# Fitting a minibinder to a helical face of a DUF302 protein

The surface covered by this binder was mostly one side of a helix, where charged, polar and hydrophobic side chains sit close together, along with a short stretch near the target's C-terminus. The target was a DUF302 domain-containing protein from an unclassified Sulfuricurvum.

Target sequence: MQTKIIFFLYLFLTGELYAENIRTETPEYISYKVSDRSFEEVQLRISNELQVNAFNIVYEINIAKALEAVSKSLDKQPLLKNAISIGFCKPSVSYQLVAKSIDTLLYCPLKLVIFQPQDSSDITVSFLKTPRLSDQVDPKNVDEMIENIISSGLDQ

Starting minibinder, 91 residues: SKERFARLMGYETGTPEEVAAKLERLRRYAKEQGLLSPDNINHRRLAVSFDLLLKKVERGKKLTKAAFEVLYEQARRAGMEEDEIEEVVRQ

All structures and binding effects here were computed, not measured.

At the start, the binder's helix 3 ran past target residues E40, L44, R45, N48 and E49 and reached D155, while helix 4 met target Q51 and V52. Each trial altered binder residues in the best design so far, called the running best.

## Helix 3 beside target R45

Trial 1 made S49G+D51E in helix 3. Benchmarked against the starting design, the variant ranked higher for predicted binding. Binder position 49 only grazed target N48, before and after. Binder D51 had formed a salt bridge with target R45 but sat near the similarly charged target D155; E51 kept the bridge without that close approach.

The longer side chain may have eased repulsion, though neither change was tested alone. Elsewhere, binder Q74 gained a hydrogen bond to target N48, binder R59 traded its earlier contacts with target D155 for a salt bridge, and binder L52 left target G153. Both changes were carried forward.

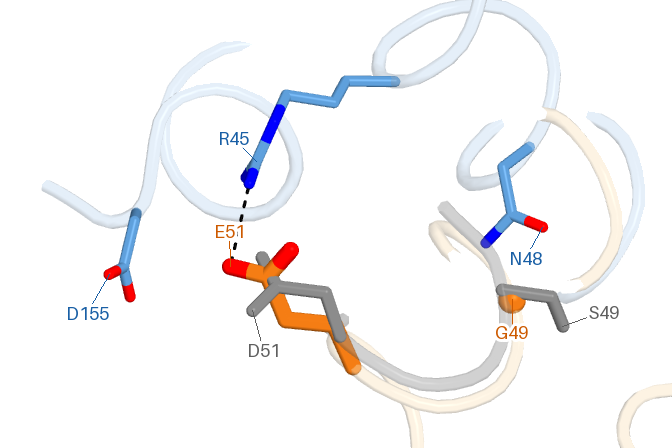
S49G+D51E near target R45, N48 and D155, with old side chains in gray, new ones in orange and target residues in blue. These views use one predicted model apiece and draw its polar contacts as dashes; the text goes by what most predictions agree on, which may be fewer bonds.

## Helix 4 beside target Q51 and V52

Trial 2 made V70Y in helix 4. Against the target, this made for a far worse binder in the predictions. The tyrosine kept valine's contacts with target Q51 and V52 and also reached N48. Binder Q74 lost its hydrogen bond to that asparagine, and binder L52 came off target R45. Despite some new packing elsewhere, the large ring seems to have disrupted its neighbors' fit.

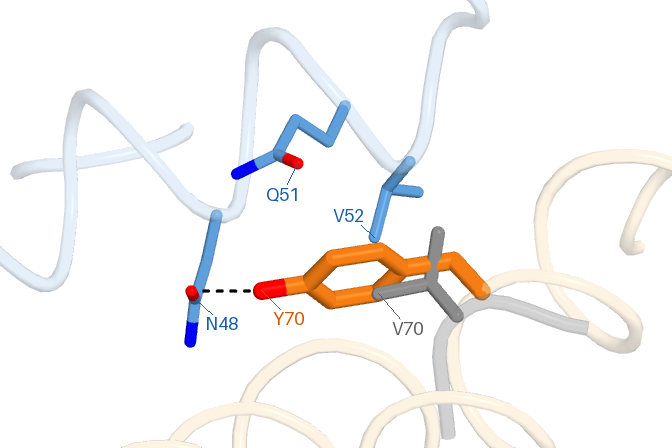
V70Y with target N48, Q51 and V52.

## Behind the interface

Trial 3 tested R7E in helix 1. If you made this change, predicted binding stayed about where it was. Neither residue had a lasting contact with the target, which probably explains why reversing the charge mattered so little. Binder R45 also lost a contact with target L44, at no evident cost. The change was not kept.

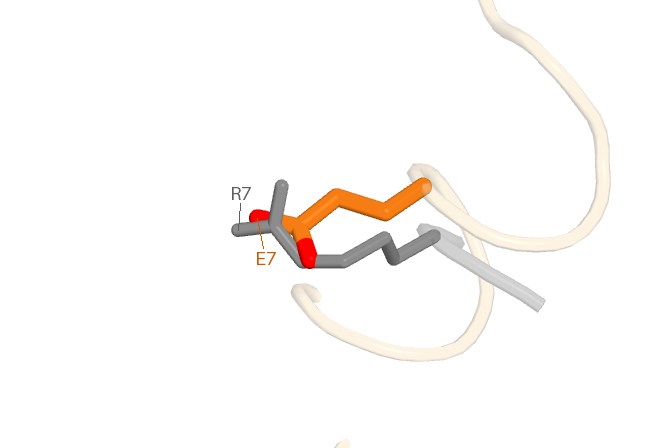
R7E, with no target residue near enough to draw.

Trial 4 put T13A into a binder loop. By the calculations, it appeared neutral for binding. Neither threonine nor alanine engaged the target steadily, so removing the hydroxyl took nothing directly from the interface. The running best stood.

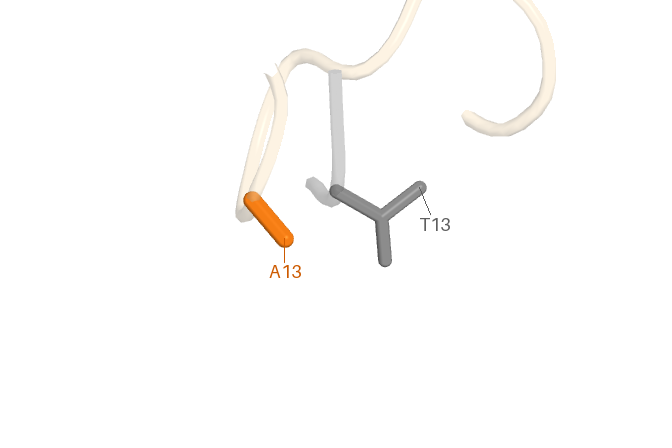
T13A, with no target residue within drawing range.

## Along the target helix, from L44 to V52

Trial 5 combined A67E+R76E in helix 4. In the modelling, the variant looked like a far worse binder than the running best. Binder A67 had brushed target V52, while R76 had no steady partner. The variant could not be placed reliably on the target, so there were no new contacts to interpret. A charge beside hydrophobic V52 could be unfavorable, but the two changes could not be separated, and both were dropped.

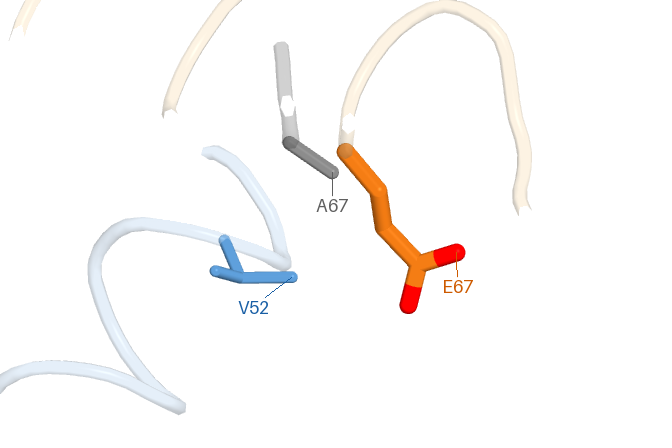
A67E beside target V52.

Trial 6 made N42D+L52Q in helix 3. Set against the running best, it ranked far lower for predicted binding. Binder position 42 had no stable target contact in either form. Binder L52 had nestled against target R45, N48 and E49; glutamine lost E49, while adding hydrogen bonds to N48 and the backbone of R45.

Burying a polar group costs it its bonds to water, so the new hydrogen bonds may have been a poor trade for leucine's packing. An effect of N42D could not be excluded.

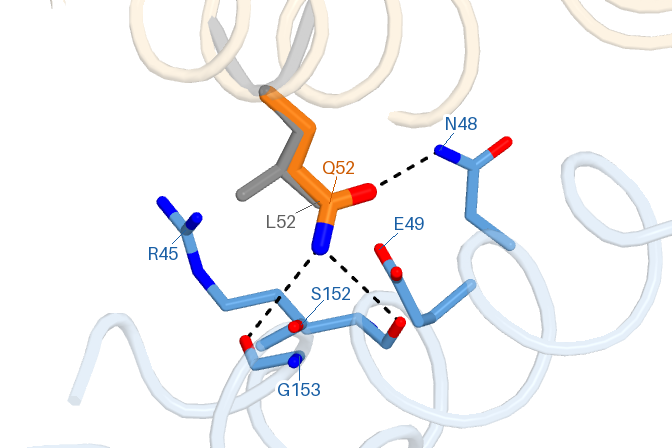
L52Q among target R45, N48, E49, S152 and G153.

Trial 7 tested V48I in helix 3. This made for a better predicted binder against the target. In the running best, binder V48 rested on target R45; isoleucine touched both R45 and L44. Its extra carbon probably filled space beside the target's leucine while preserving a branched, hydrophobic shape. V48I joined S49G+D51E in the running best.

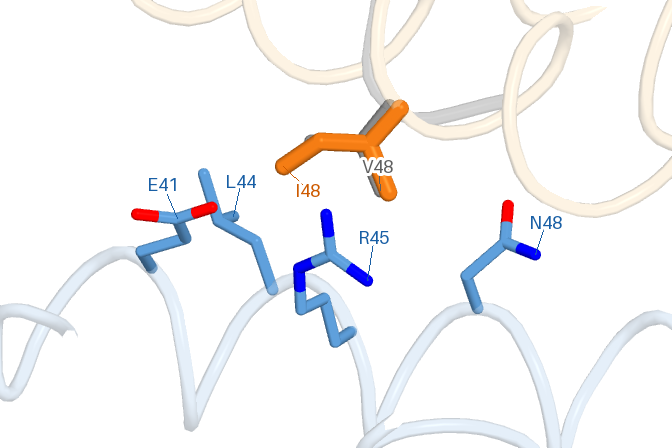
V48I with target E41, L44, R45 and N48.

Trial 8 introduced L53R, also in helix 3. With this change, computed binding went down. Binder L53 had lain against target V52, whereas arginine hydrogen-bonded to target N48. Nearby, binder L52 exchanged target E49 for G153, and binder I48 reached target E41, but binder E51 also drew close to that negative charge. Losing the hydrophobic pairing and adding repulsion plausibly outweighed the gains, and leucine stayed.

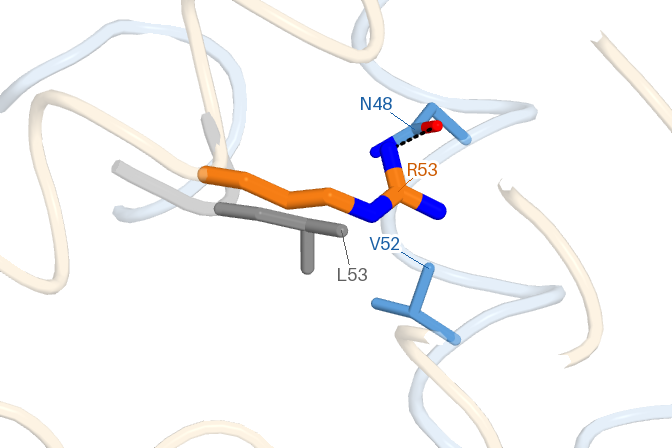
L53R beside target N48 and V52.

## Around target R45 and E49

Trial 9 paired E51M+V70L, in helices 3 and 4. The pair appeared to compromise predicted binding severely. Methionine only skimmed target R45, where glutamate had made a salt bridge, and binder L70 lay against target N48 and Q51 instead of Q51 and V52.

Other contacts shifted too: binder T64 and A67 engaged target V52, while binder I41 lost target L44 and binder L52 lost target E49. The missing bridge, the altered fit of helix 4, or both could have been responsible.

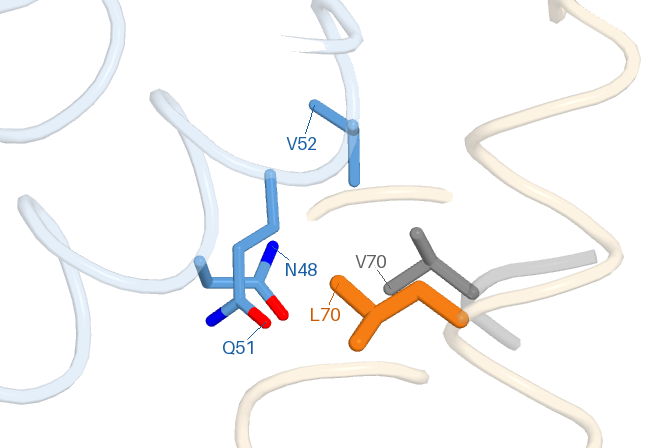
V70L with target N48, Q51 and V52.

Trial 10 made K56N in helix 3. The modelled variant looked like a much weaker binder than the running best. Lysine had formed a salt bridge with target E49; the shorter, neutral asparagine scarcely reached target E49 and S152. A new hydrogen bond from binder K61 to target S152 did not compensate. Because this change came alone, it was good evidence that a long, positive side chain suited position 56.

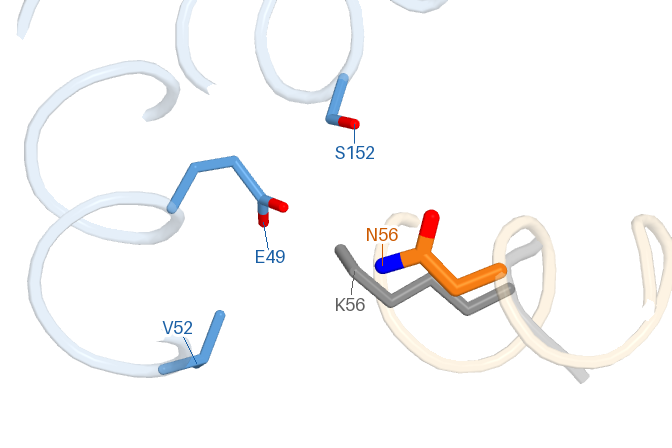
K56N near target E49, V52 and S152.

## Helix 2 and the helix 4 flank

Trial 11 placed Y29R in helix 2. Compared with the running best, it ranked about equally for predicted binding. Neither side chain held a target contact, which likely let this large chemical change pass with little effect. It was not carried forward.

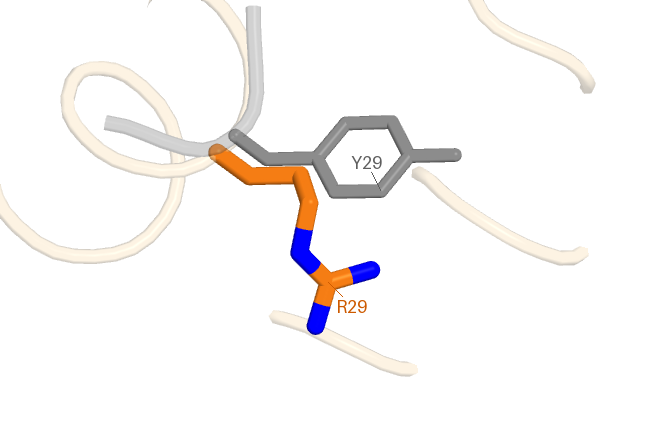
Y29R, with no target residue close enough to show.

Trial 12 combined V70I+Q74Y in helix 4. Together they made for a far poorer predicted binder. Binder I70 still met target Q51 and V52. Binder Y74 hydrogen-bonded to target N48, as glutamine had, and added packing there and a hydrogen bond to target Q51.

However, binder L52 lost its contacts with target R45, N48 and E49. Extra bulk on helix 4 may have pried helix 3 from its seat, although the effect could not be assigned to either change.

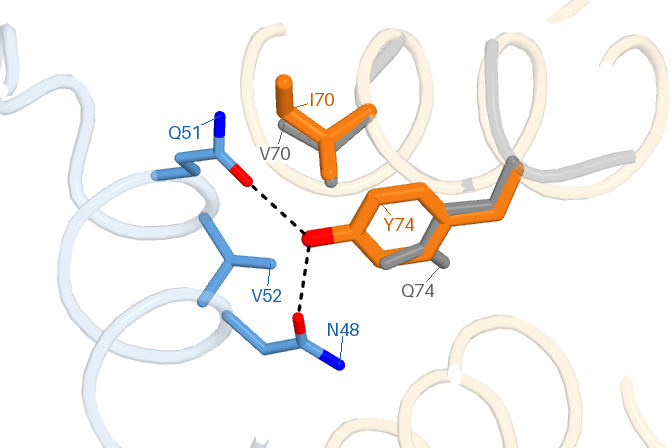
V70I+Q74Y facing target N48, Q51 and V52.

## Helix 3, from target E40 to D155

Trial 13 tested R44M, early in helix 3. If you made this swap, expected binding roughly stayed put. Arginine had lain against target E40 and formed a salt bridge with it. Methionine gave up the bridge but spread across target E40, E41 and L44, so broader packing may have offset the lost attraction. The running best kept arginine.

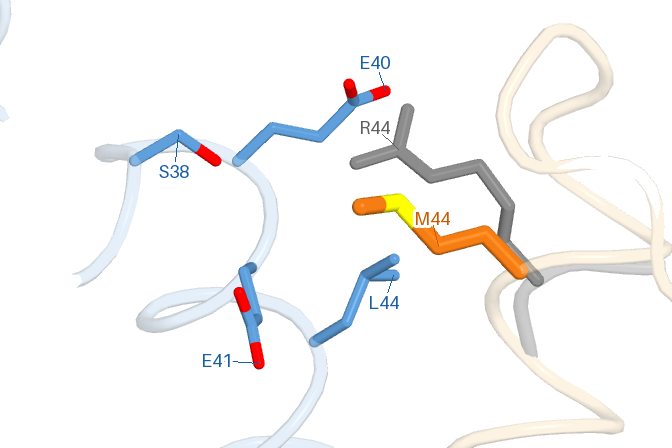
R44M with target S38, E40, E41 and L44.

Trial 14 made R44A+L53W in helix 3. By the calculations, this appeared to damage binding badly. Binder R44 had paired with target E40 and binder L53 had touched target V52, but no trustworthy arrangement emerged for the new complex. Alanine may have been too short or tryptophan too bulky; without new contacts, the cause remained open.

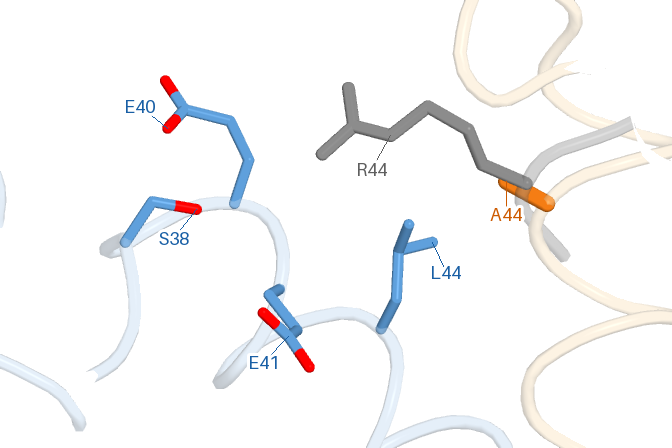
R44A near target S38, E40, E41 and L44.

Trial 15 combined L52M+K56A, a turn apart on helix 3. The variant looked far worse than the running best for predicted binding. Binder M52 retained target R45 and N48 but not E49, and binder A56 had no steady contact in place of the salt bridge to E49.

Helix 4 gained contacts with target V52 and A54, without rescuing the design. The result agreed with K56N in pointing to target E49 as an anchor, though methionine's share was unknown.

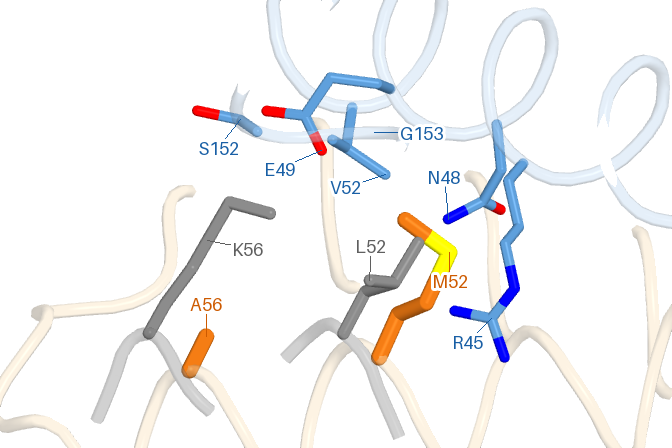
L52M+K56A with target R45, N48, E49, V52, S152 and G153.

Trial 16 introduced R59V, late in helix 3. Benchmarked against the running best, it ranked about level for computed binding. The salt bridge to target D155 disappeared, and valine found no lasting partner. Binder K55 still paired with D155, perhaps making the arginine redundant. The change was not adopted.

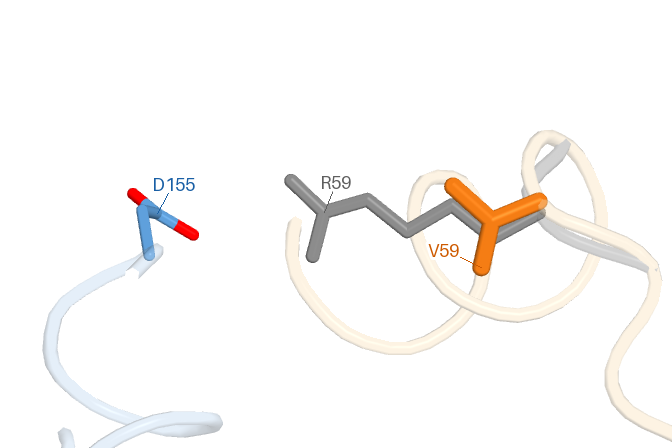
R59V near target D155.

Trial 17 tested R44D in helix 3. Against the target, it made for a much worse predicted binder. Aspartate lost arginine's packing and salt bridge with target E40 and only grazed target L44. Binder I41 also lost target L44, and binder L52 lost target E49.

Since methionine was tolerated here, the missing bridge alone was an unlikely explanation. More probably, a short, negative side chain offered little packing and was unwelcome near target E40 and E41.

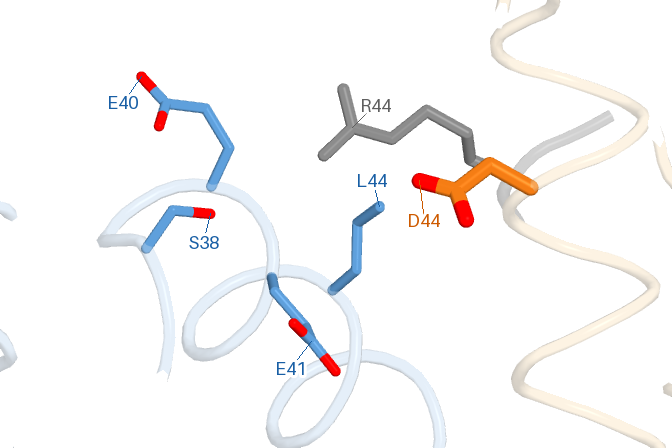
R44D beside target S38, E40, E41 and L44.

## The whole interface

The overall best design came from trial 7 and carried V48I+S49G+D51E. It ranked above the start for predicted binding, and its interface was modelled with confidence.

Final sequence: SKERFARLMGYETGTPEEVAAKLERLRRYAKEQGLLSPDNINHRRLAIGFELLLKKVERGKKLTKAAFEVLYEQARRAGMEEDEIEEVVRQ

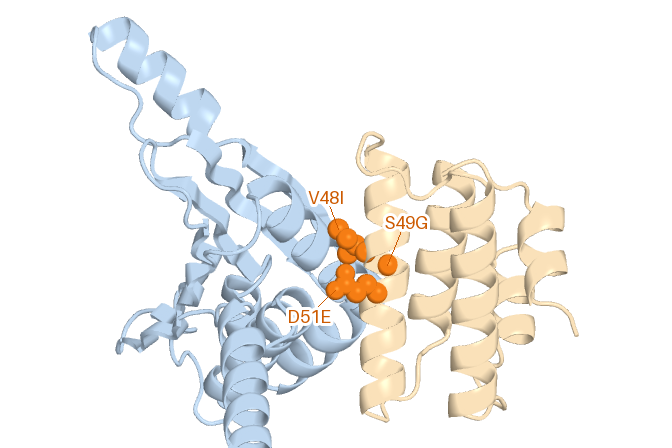
The final complex, with the target in pale blue, the binder in pale orange and side chains that differ from the start as orange spheres.

The predictions favored a hydrophobic center on the binder's helix 3: isoleucine at 48 against target L44 and R45, leucine at 52 across target R45, N48 and E49, and leucine at 53 against target V52. Around it they favored complementary charges, most clearly lysine at 56 for target E49. Glutamate at 51, facing target R45, was favored together with glycine at 49. Binder position 44 seemed to need a long side chain, either arginine or methionine, while the salt bridge from position 59 was dispensable.

On helix 4, the predictions preferred binder V70 and Q74 to the bulkier variants tried. They argued against aspartate near target E40, giving up the lysine opposite target E49, and exchanging snug hydrophobic contacts for extra hydrogen bonds. Above all, they favored designs that left binder L52 and K56 seated against the target helix.